The target was a bacterial DUF1330 domain-containing protein.

Target sequence: MDEYFLEPTQQAGAQLFSRGLTGEVVMLNLLRFKDIADYAAHPEIAPEAAISGKAAFQKYIDHAQPFLKSSGGELMFMGTGGPFFIGPDHEQWDLVMLVKQRSLADFMAFASNPEYLAGLGHRTAALQDSRLLPIVQSKDGNIE

Starting minibinder sequence: QRRRRMSAAAFRAFYKAFRLLVQIFIEFLRENPDDDPHNRELARELKEVIERQGRRLKEYARQ

Computed backbone of the complex, before any changes:
Amino acid sequence: MDEYFLEPTQQAGAQLFSRGLTGEVVMLNLLRFKDIADYAAHPEIAPEAAISGKAAFQKYIDHAQPFLKSSGGELMFMGTGGPFFIGPDHEQWDLVMLVKQRSLADFMAFASNPEYLAGLGHRTAALQDSRLLPIVQSKDGNIE
Amino acid sequence: QRRRRMSAAAFRAFYKAFRLLVQIFIEFLRENPDDDPHNRELARELKEVIERQGRRLKEYARQ
């Protein structure tokens, strides 16, 4: 039975805060789209005709971009994916993003902003599965 | 002072995110003693975020 991960948990959040991170944080996103976006939970923002999960996620990116910028965040990298070269044969990730925030507090301000959240339904409609991994950029090629 | 009306779905998403943020913050404070300057500064910054979003939540709830 497959388990999907679309929302953070209290435990994961508390663990993140307890890591003692003092500076910039980069959020590694692994994203797998639904074939057809599912707006059942968010009918008020649903497009008139059915759209793909990829197209719905594009609507989310377009909505989120100004809020990311105003929070001091930055999209560092975005690339399309597929199956692993080293990894489980049936696992794939359609989109990978690296999103930088100046601090955990700025990340939380972004993630809890009601105007940002008003368009979160596009992301909900778009995704079959996801991973979000907070990381810290290494310096000078050294593993820290 | 003009405010845009928030849909019921958007308000539910905001309320859910706010509750989670508060729960995370409370758990963080319980697990991390207030004897570390770094933890005190992070707690201060997160409290400010919570207070700001809490004021917004009250404003939207009155609509």
């Amino acid at each position: 039975m497959d388990e999907y991960f679309l929302e953070p948990t209290q435990q994961a959040g508390a663990q993140l805060f307890s890591r003692g991170l003092t500076g910039e944080v980069v959020m590694l996103n692994l994203l797998r789209f639904k074939d057809i976006a599912d707006y059942a939970a968010h009918p008020e923002i649903a497009p008139e005709a059915a759209i793909s999960g990829k197209a719905a996620f594009q609507k989310y990116i377009d909505h989120a971009q100004p809020f990311l910028k105003s929070s001091g965040g930055e999209l560092m990298f975005m690339g399309t994916g597929g199956p692993f070269f080293i990894g489980p044969d049936h696992e794939q990730w359609d989109l990978v993003m690296l999103v930088k925030q100046r601090s955990l507090a700025d990340f939380m301000a972004f993630a809890s902003n009601p105007e940002y959240l008003a368009g979160l339904g596009h992301r909900t409609a778009a995704l079959q599965d996801s991973r979000l991994l907070p990381i810290v950029q290494s310096k000078d090629g050294n593993i820290e | 002072q003009r405010r845009r009306r928030m849909s019921a779905a958007a308000f539910r998403a905001f309320y859910k995110a706010f509750r989670l943020l508060v729960q995370i913050f409370i758990e963080f404070l319980r697990e991390n003693p207030d004897d570390d300057p770094h933890n005190r500064e992070l707690a201060r910054e997160l409290k400010e975020v919570i207070e700001r979003q809490g004021r917004r939540l009250k404003e939207y709830a009155r609509q």

All structures and effects on binding described here were computational predictions, not measurements.

## Variant 1: Q53L

Q53, in the binder's second helix, hydrogen-bonded to target S112 and the backbone of target A109. Q53L scored far below the starting design, which remained the reference. The variant could not be placed reliably on the target, probably because leucine's side chain can form neither bond.

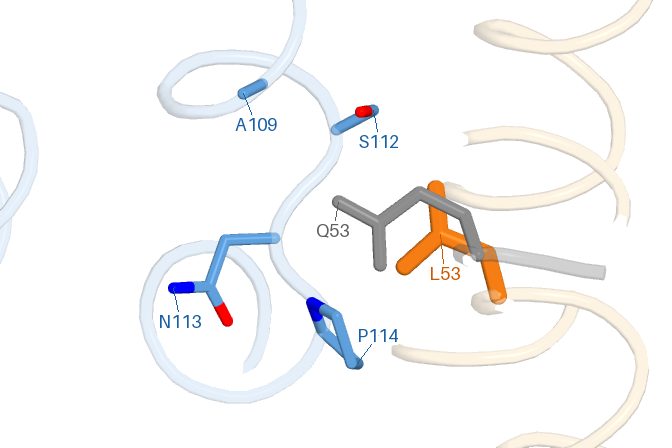
Q53L overlaid on the earlier pose, with the old side chain gray, the new one orange and target residues, including A109 and S112, blue. The close-ups each come from a single predicted structure, whose polar contacts are dashed; the description keeps to bonds found in a majority of the models.

## Variant 2: Q23G

In the binder's first helix, Q23 rested against target Q10. Q23G outperformed the start in silico and became the reference. Glycine only grazed Q10, while binder V49 gained contact with target A105 and binder H38 lost its hydrogen bond to the target's L21 backbone. Removing the side chain may have eased crowding around Q10, though the contacts gave no clear explanation.

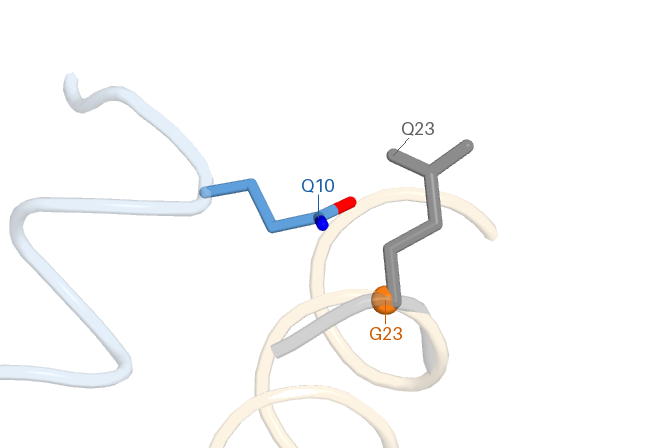
Q23G beside target Q10.

## Variant 3: I24K+V49L

Binder I24 lay against target Q10 and G13, and binder V49 against target A105 and A109. With I24K+V49L, the design fell far below the reference and had no dependable binding pose. A partly buried lysine charge or an oversized leucine could have been responsible.

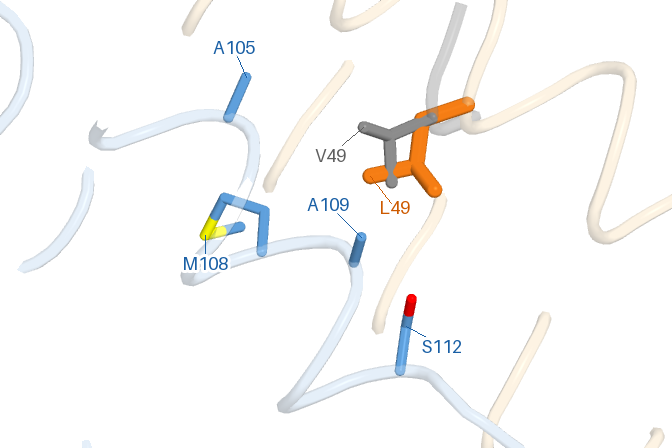
V49L near target A105, M108 and A109.

## Variant 4: N32Q+R52H

N32, in the loop between the binder's helices, hydrogen-bonded to target S18, while R52 in the second helix skimmed target A109. N32Q+R52H scored level with the reference and was not kept. Q32 hardly reached S18, and H52 had no lasting partner, suggesting that neither original contact was essential.

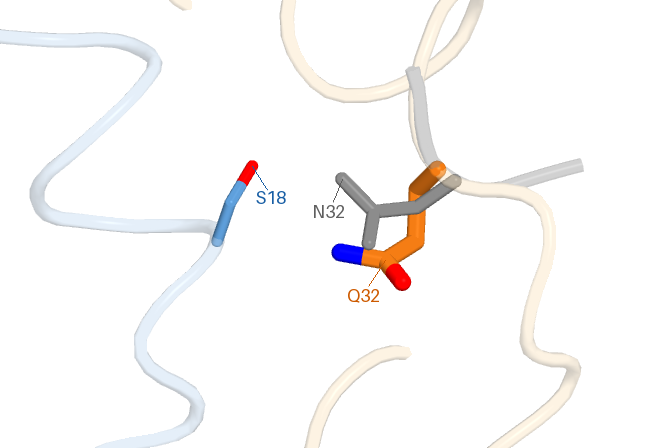
N32Q next to target S18.

## Variant 5: L46D

L46, midway along the binder's second helix, packed against target F17 and M108. L46D underperformed the reference by a wide margin in silico. No convincing complex emerged, plausibly because aspartate would have to shed water to sit against nonpolar side chains that offer its charge nothing in return.

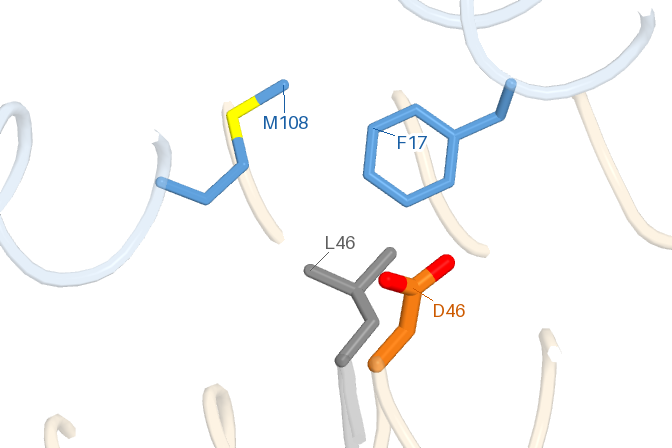
L46D facing target F17 and M108.

## Variant 6: E45V

The neighboring binder residue, E45, leaned on target A105. E45V scored far below the reference, and its placement was uncertain. That modest contact hardly explained so large a drop, although valine's weaker preference for helices may have contributed.

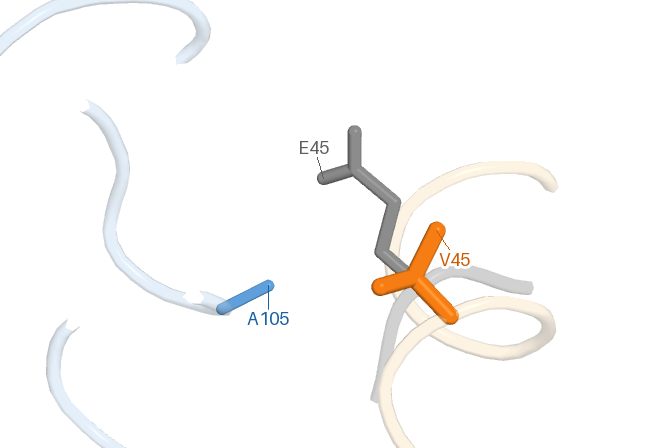
E45V beside target A105.

## Variant 7: I24L+F28H

On the binder's first helix, I24 met target Q10 and G13, and F28 covered target F17 and S18. The paired replacement I24L+F28H heavily underperformed the reference in silico, leaving no trustworthy pose. Leucine's different branching, histidine's greater polarity or both may have spoiled the fit.

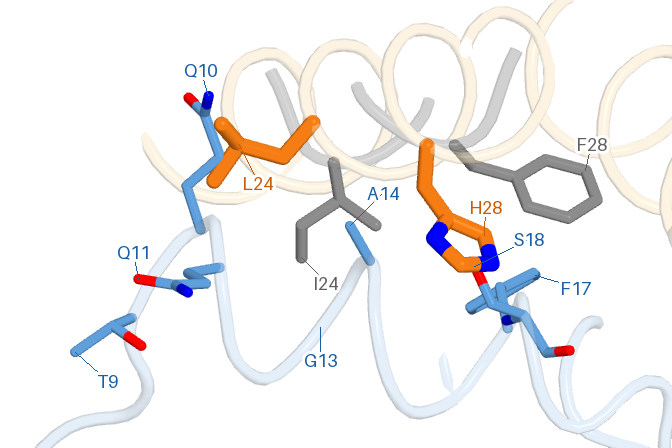
I24L+F28H overlaid on the earlier pose, near target Q10, G13, F17 and S18.

## Variant 8: F28A

F28A removed the binder ring that lay against target F17 and S18. It scored below the reference. Alanine still touched F17 but lost S18, so a methyl group probably covered too little of this surface, even with binder L42 now also reaching F17.

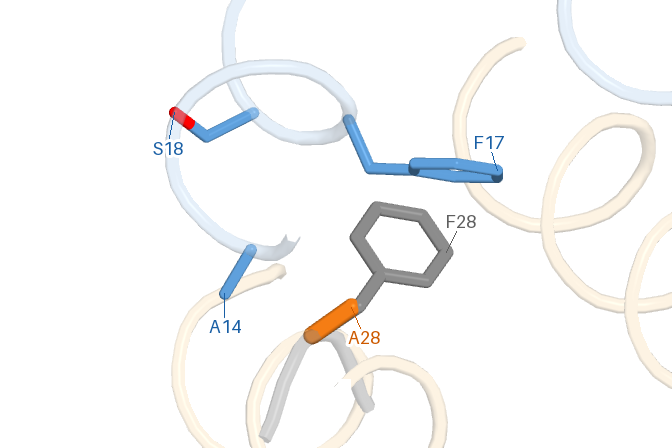
F28A near target A14, F17 and S18.

## Variant 9: I24V

I24V trimmed one carbon from the binder side chain touching target Q10 and G13. In silico, the variant underperformed the reference. Valine kept both partners, so the cost may have come from a looser fit over G13, which has no side chain to fill the gap.

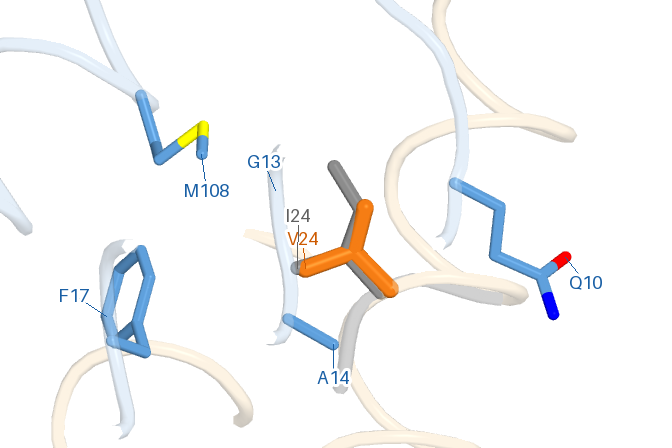
I24V near target Q10, G13 and F17.

## Variant 10: I24Y+L46F

I24Y+L46F put rings in place of binder I24, which touched target Q10 and G13, and binder L46, which touched target F17 and M108. The pair scored below the reference.

Y24 added contacts with target F17 and M108 and a hydrogen bond to the target's T9 backbone, while F46 traded M108 for target L104 and A105. However, binder A17 lost target L117, binder L20 lost target P8, and binder E27 lost its hydrogen bond to Q10. The larger rings may have gained their contacts by displacing others.

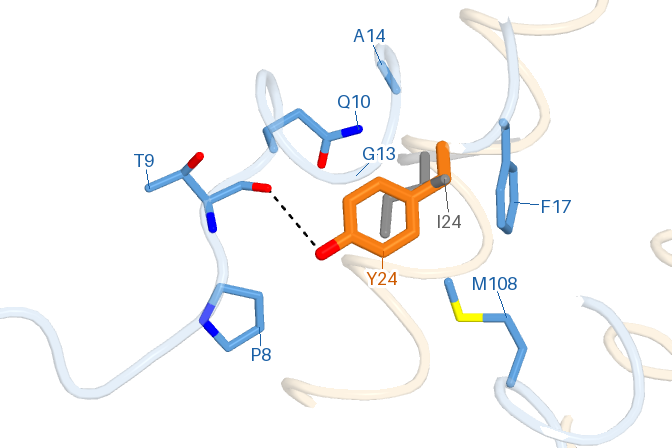
I24Y among target T9, Q10, G13, F17 and M108.

## Variant 11: E27K+V49A

Binder E27 hydrogen-bonded to target Q10 and touched target A14, while binder V49 sat against target A105 and A109. E27K+V49A scored far below the reference, with no reliable docking arrangement. Lysine's side chain cannot accept hydrogen bonds as glutamate's does, and alanine fills less space than valine, so either could have hurt.

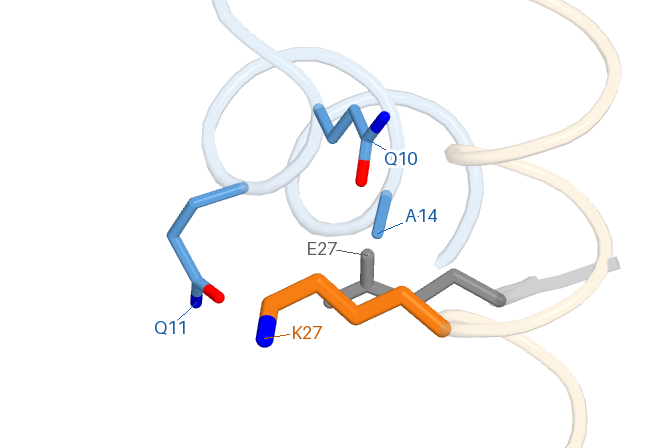
E27K near target Q10, Q11 and A14.

## Variant 12: R52V+Q53F

Binder R52 only brushed target A109, whereas its neighbor Q53 hydrogen-bonded to that residue's backbone and to target S112. R52V+Q53F greatly underperformed the reference in silico. Its pose was unresolved, and the earlier Q53L result made the loss of glutamine's polar tip the likelier cause.

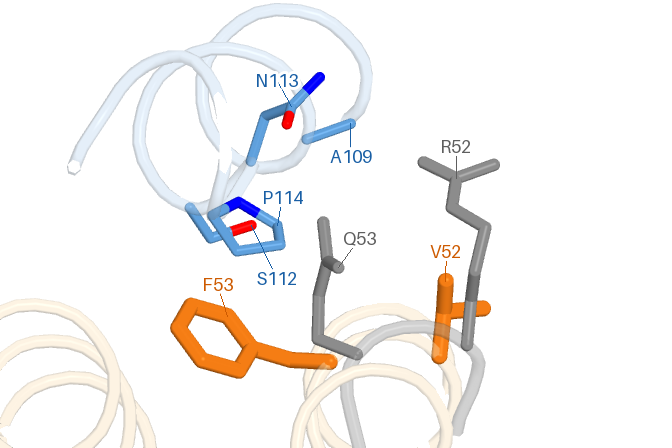
R52V+Q53F near target A109 and S112.

## Variant 13: G23Y+E31Y

Both positions, on the binder's first helix, made only faint contact: G23 with target Q10, and E31 with target A14 and S18. G23Y+E31Y came in below the reference. Y31 found no stable partner, and Y23 settled against Q10, which lost its packing with binder I24 and its hydrogen bond with binder E27. As with Q23G, this suggested that bulk at position 23 interferes around Q10, although E31Y could have shared the blame.

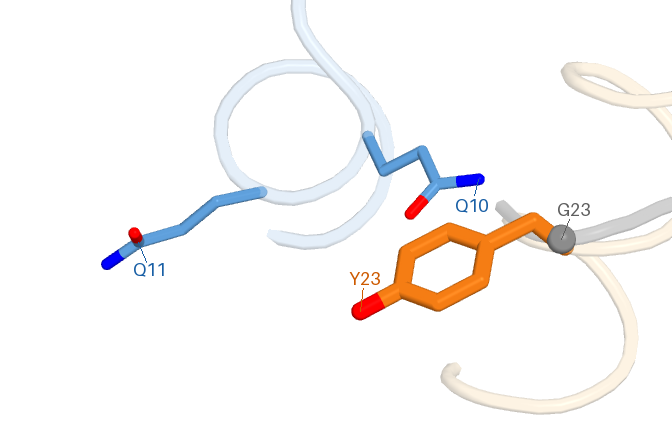
G23Y beside target Q10 and Q11.

## Variant 14: F28Q+Q53Y

F28Q+Q53Y changed both the binder ring on target F17 and S18 and the glutamine bonded to target A109 and S112. The result scored far below the reference and could not be positioned with confidence. Each position had already been sensitive on its own, so both replacements may have contributed.

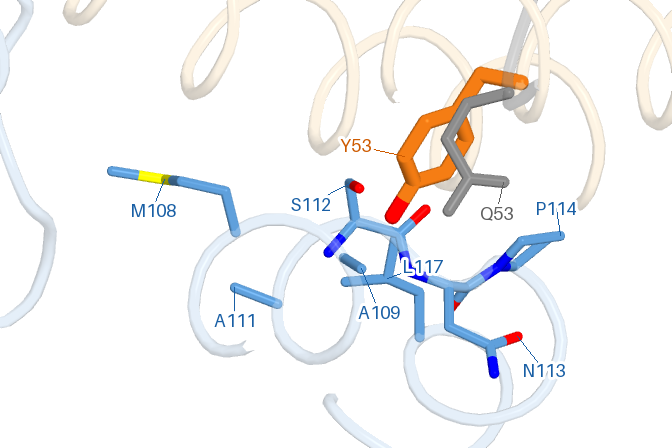
Q53Y overlaid on the earlier pose, near target A109, S112 and P114.

## Variant 15: R52V

Made alone, R52V replaced the binder arginine that grazed target A109. It scored on a par with the reference and was not carried forward. Valine made no persistent contact, suggesting that the arginine was dispensable and pointing to Q53F as the main problem in variant 12.

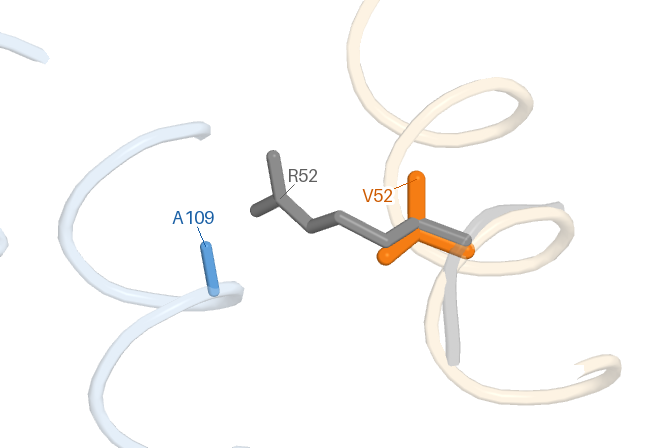
R52V near target A109.

## Variant 16: E41Q

E41, in the binder's second helix, had no consistent contact with the target. E41Q matched the reference in silico and was not retained. Glutamine also stayed out of the interface, which probably explains why removing the charge mattered little.

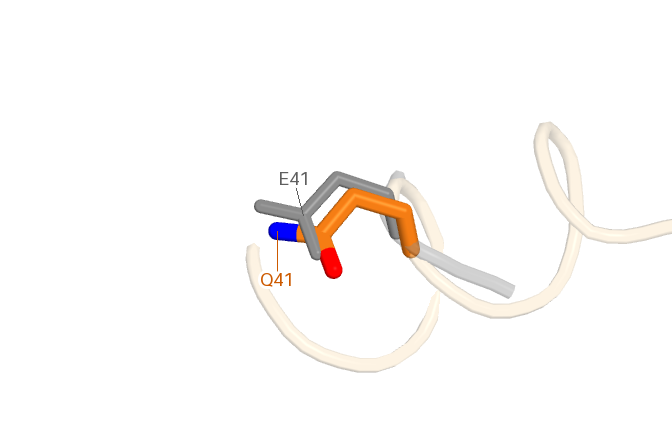
E41Q, with no target residue close enough to be drawn.

## Variant 17: V49M+Q53H

Binder V49 packed against target A105 and A109, one helical turn from Q53 and its bonds to target A109 and S112. V49M+Q53H landed far below the reference, without a credible pose. Methionine may have been too long, and histidine, though polar, may not have reproduced glutamine's reach and geometry.

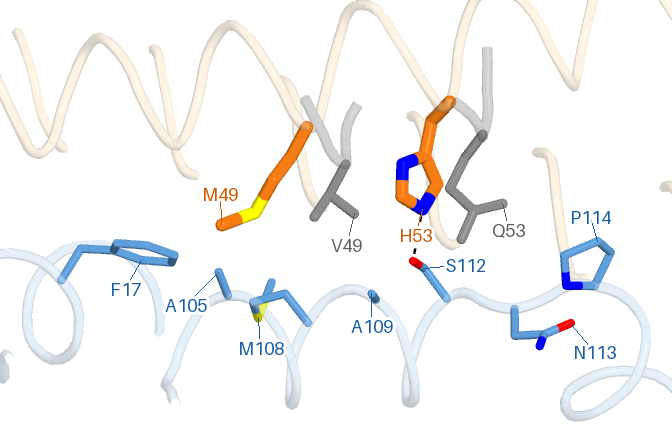
V49M+Q53H near target A105, M108, A109 and S112.

## Variant 18: A13Q+V49F

A13, in the binder's first helix, lightly touched target L117, while binder V49 rested on target A105 and A109. In silico, A13Q+V49F underperformed the reference severely. Q13 merely skimmed target H42, L117, L120 and G121. F49 left the two alanines for target M108, which lost contact with binder L21 and L46, and binder E27 no longer hydrogen-bonded to target Q10. The ring may have crowded its neighbors out, though its effect was not isolated.

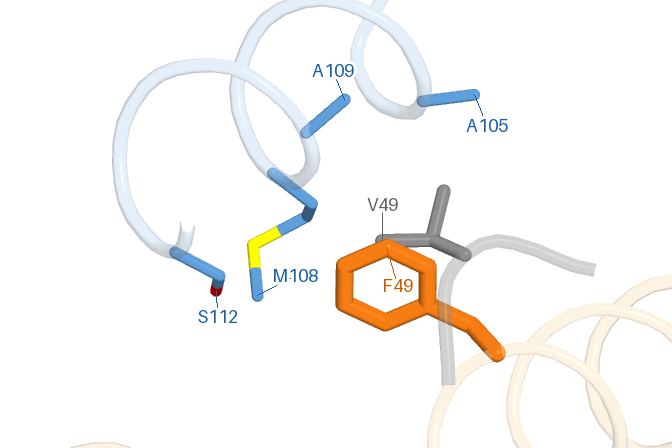
V49F near target A105, M108 and A109.

## Variant 19: A9D+L21H

On the binder's first helix, A9 scarcely reached target E44, and L21 packed against target M108. A9D+L21H scored above the reference and took its place.

D9 hydrogen-bonded to target H42, although it also lay against the like-charged E44. H21 kept M108 and added target A111 and S112. Elsewhere, binder S7 gained a hydrogen bond to E44 and binder H38 regained its bond to the target backbone, while binder M6, F14 and L20 lost some packing. The added hydrogen bonds, histidine's broader contact or both could explain the gain.

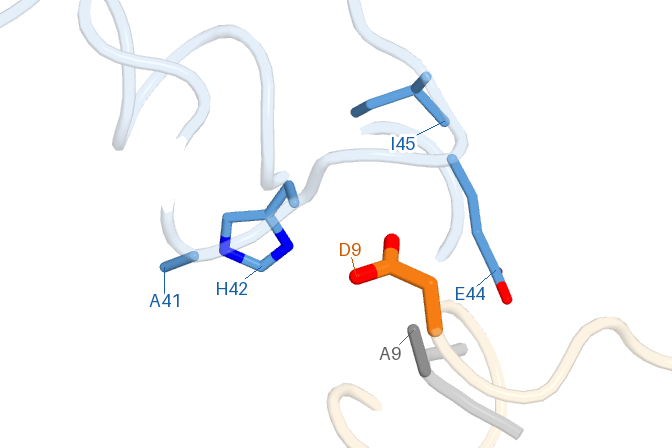
A9D near target H42 and E44.

## What the predictions favor

The best design carried A9D+L21H+Q23G. It scored far above the start, and its interface was predicted with confidence.

Final sequence: QRRRRMSADAFRAFYKAFRLHVGIFIEFLRENPDDDPHNRELARELKEVIERQGRRLKEYARQ

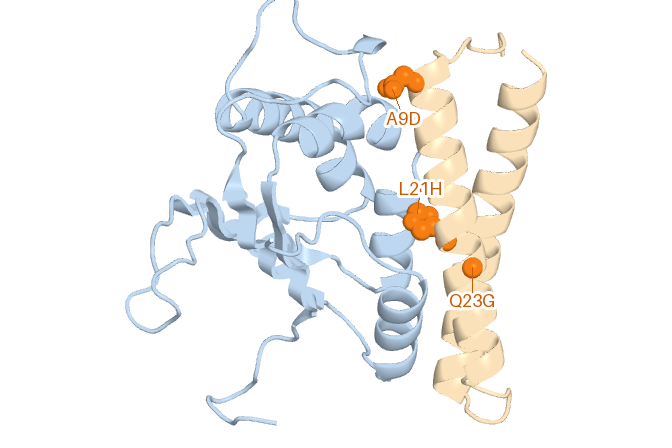
The final complex, with the target pale blue, the binder pale orange and side chains that differ from the start as orange spheres.

The predictions favor closely fitted nonpolar side chains around target G13, F17, M108 and A109: binder I24, F28, L46 and probably V49, which was only changed alongside other residues. Shrinking I24 or F28 was costly, and placing a charge at position 46 far more so. No design with larger residues at 24, 46 or 49 improved.

Around that patch, the predictions favor glutamine at binder position 53, hydrogen-bonded to target S112, and glutamate over valine at 45. Target Q10 appears best served by binder E27, with glycine leaving room at 23. Binder D9 and H21 are favored as a pair, reaching target H42 and the surface formed by target M108, A111 and S112. Binder positions 32, 41 and 52 tolerated the replacements tried. The main things to avoid are charge against the nonpolar patch, bulk that displaces existing contacts, and loss of the glutamine at 53.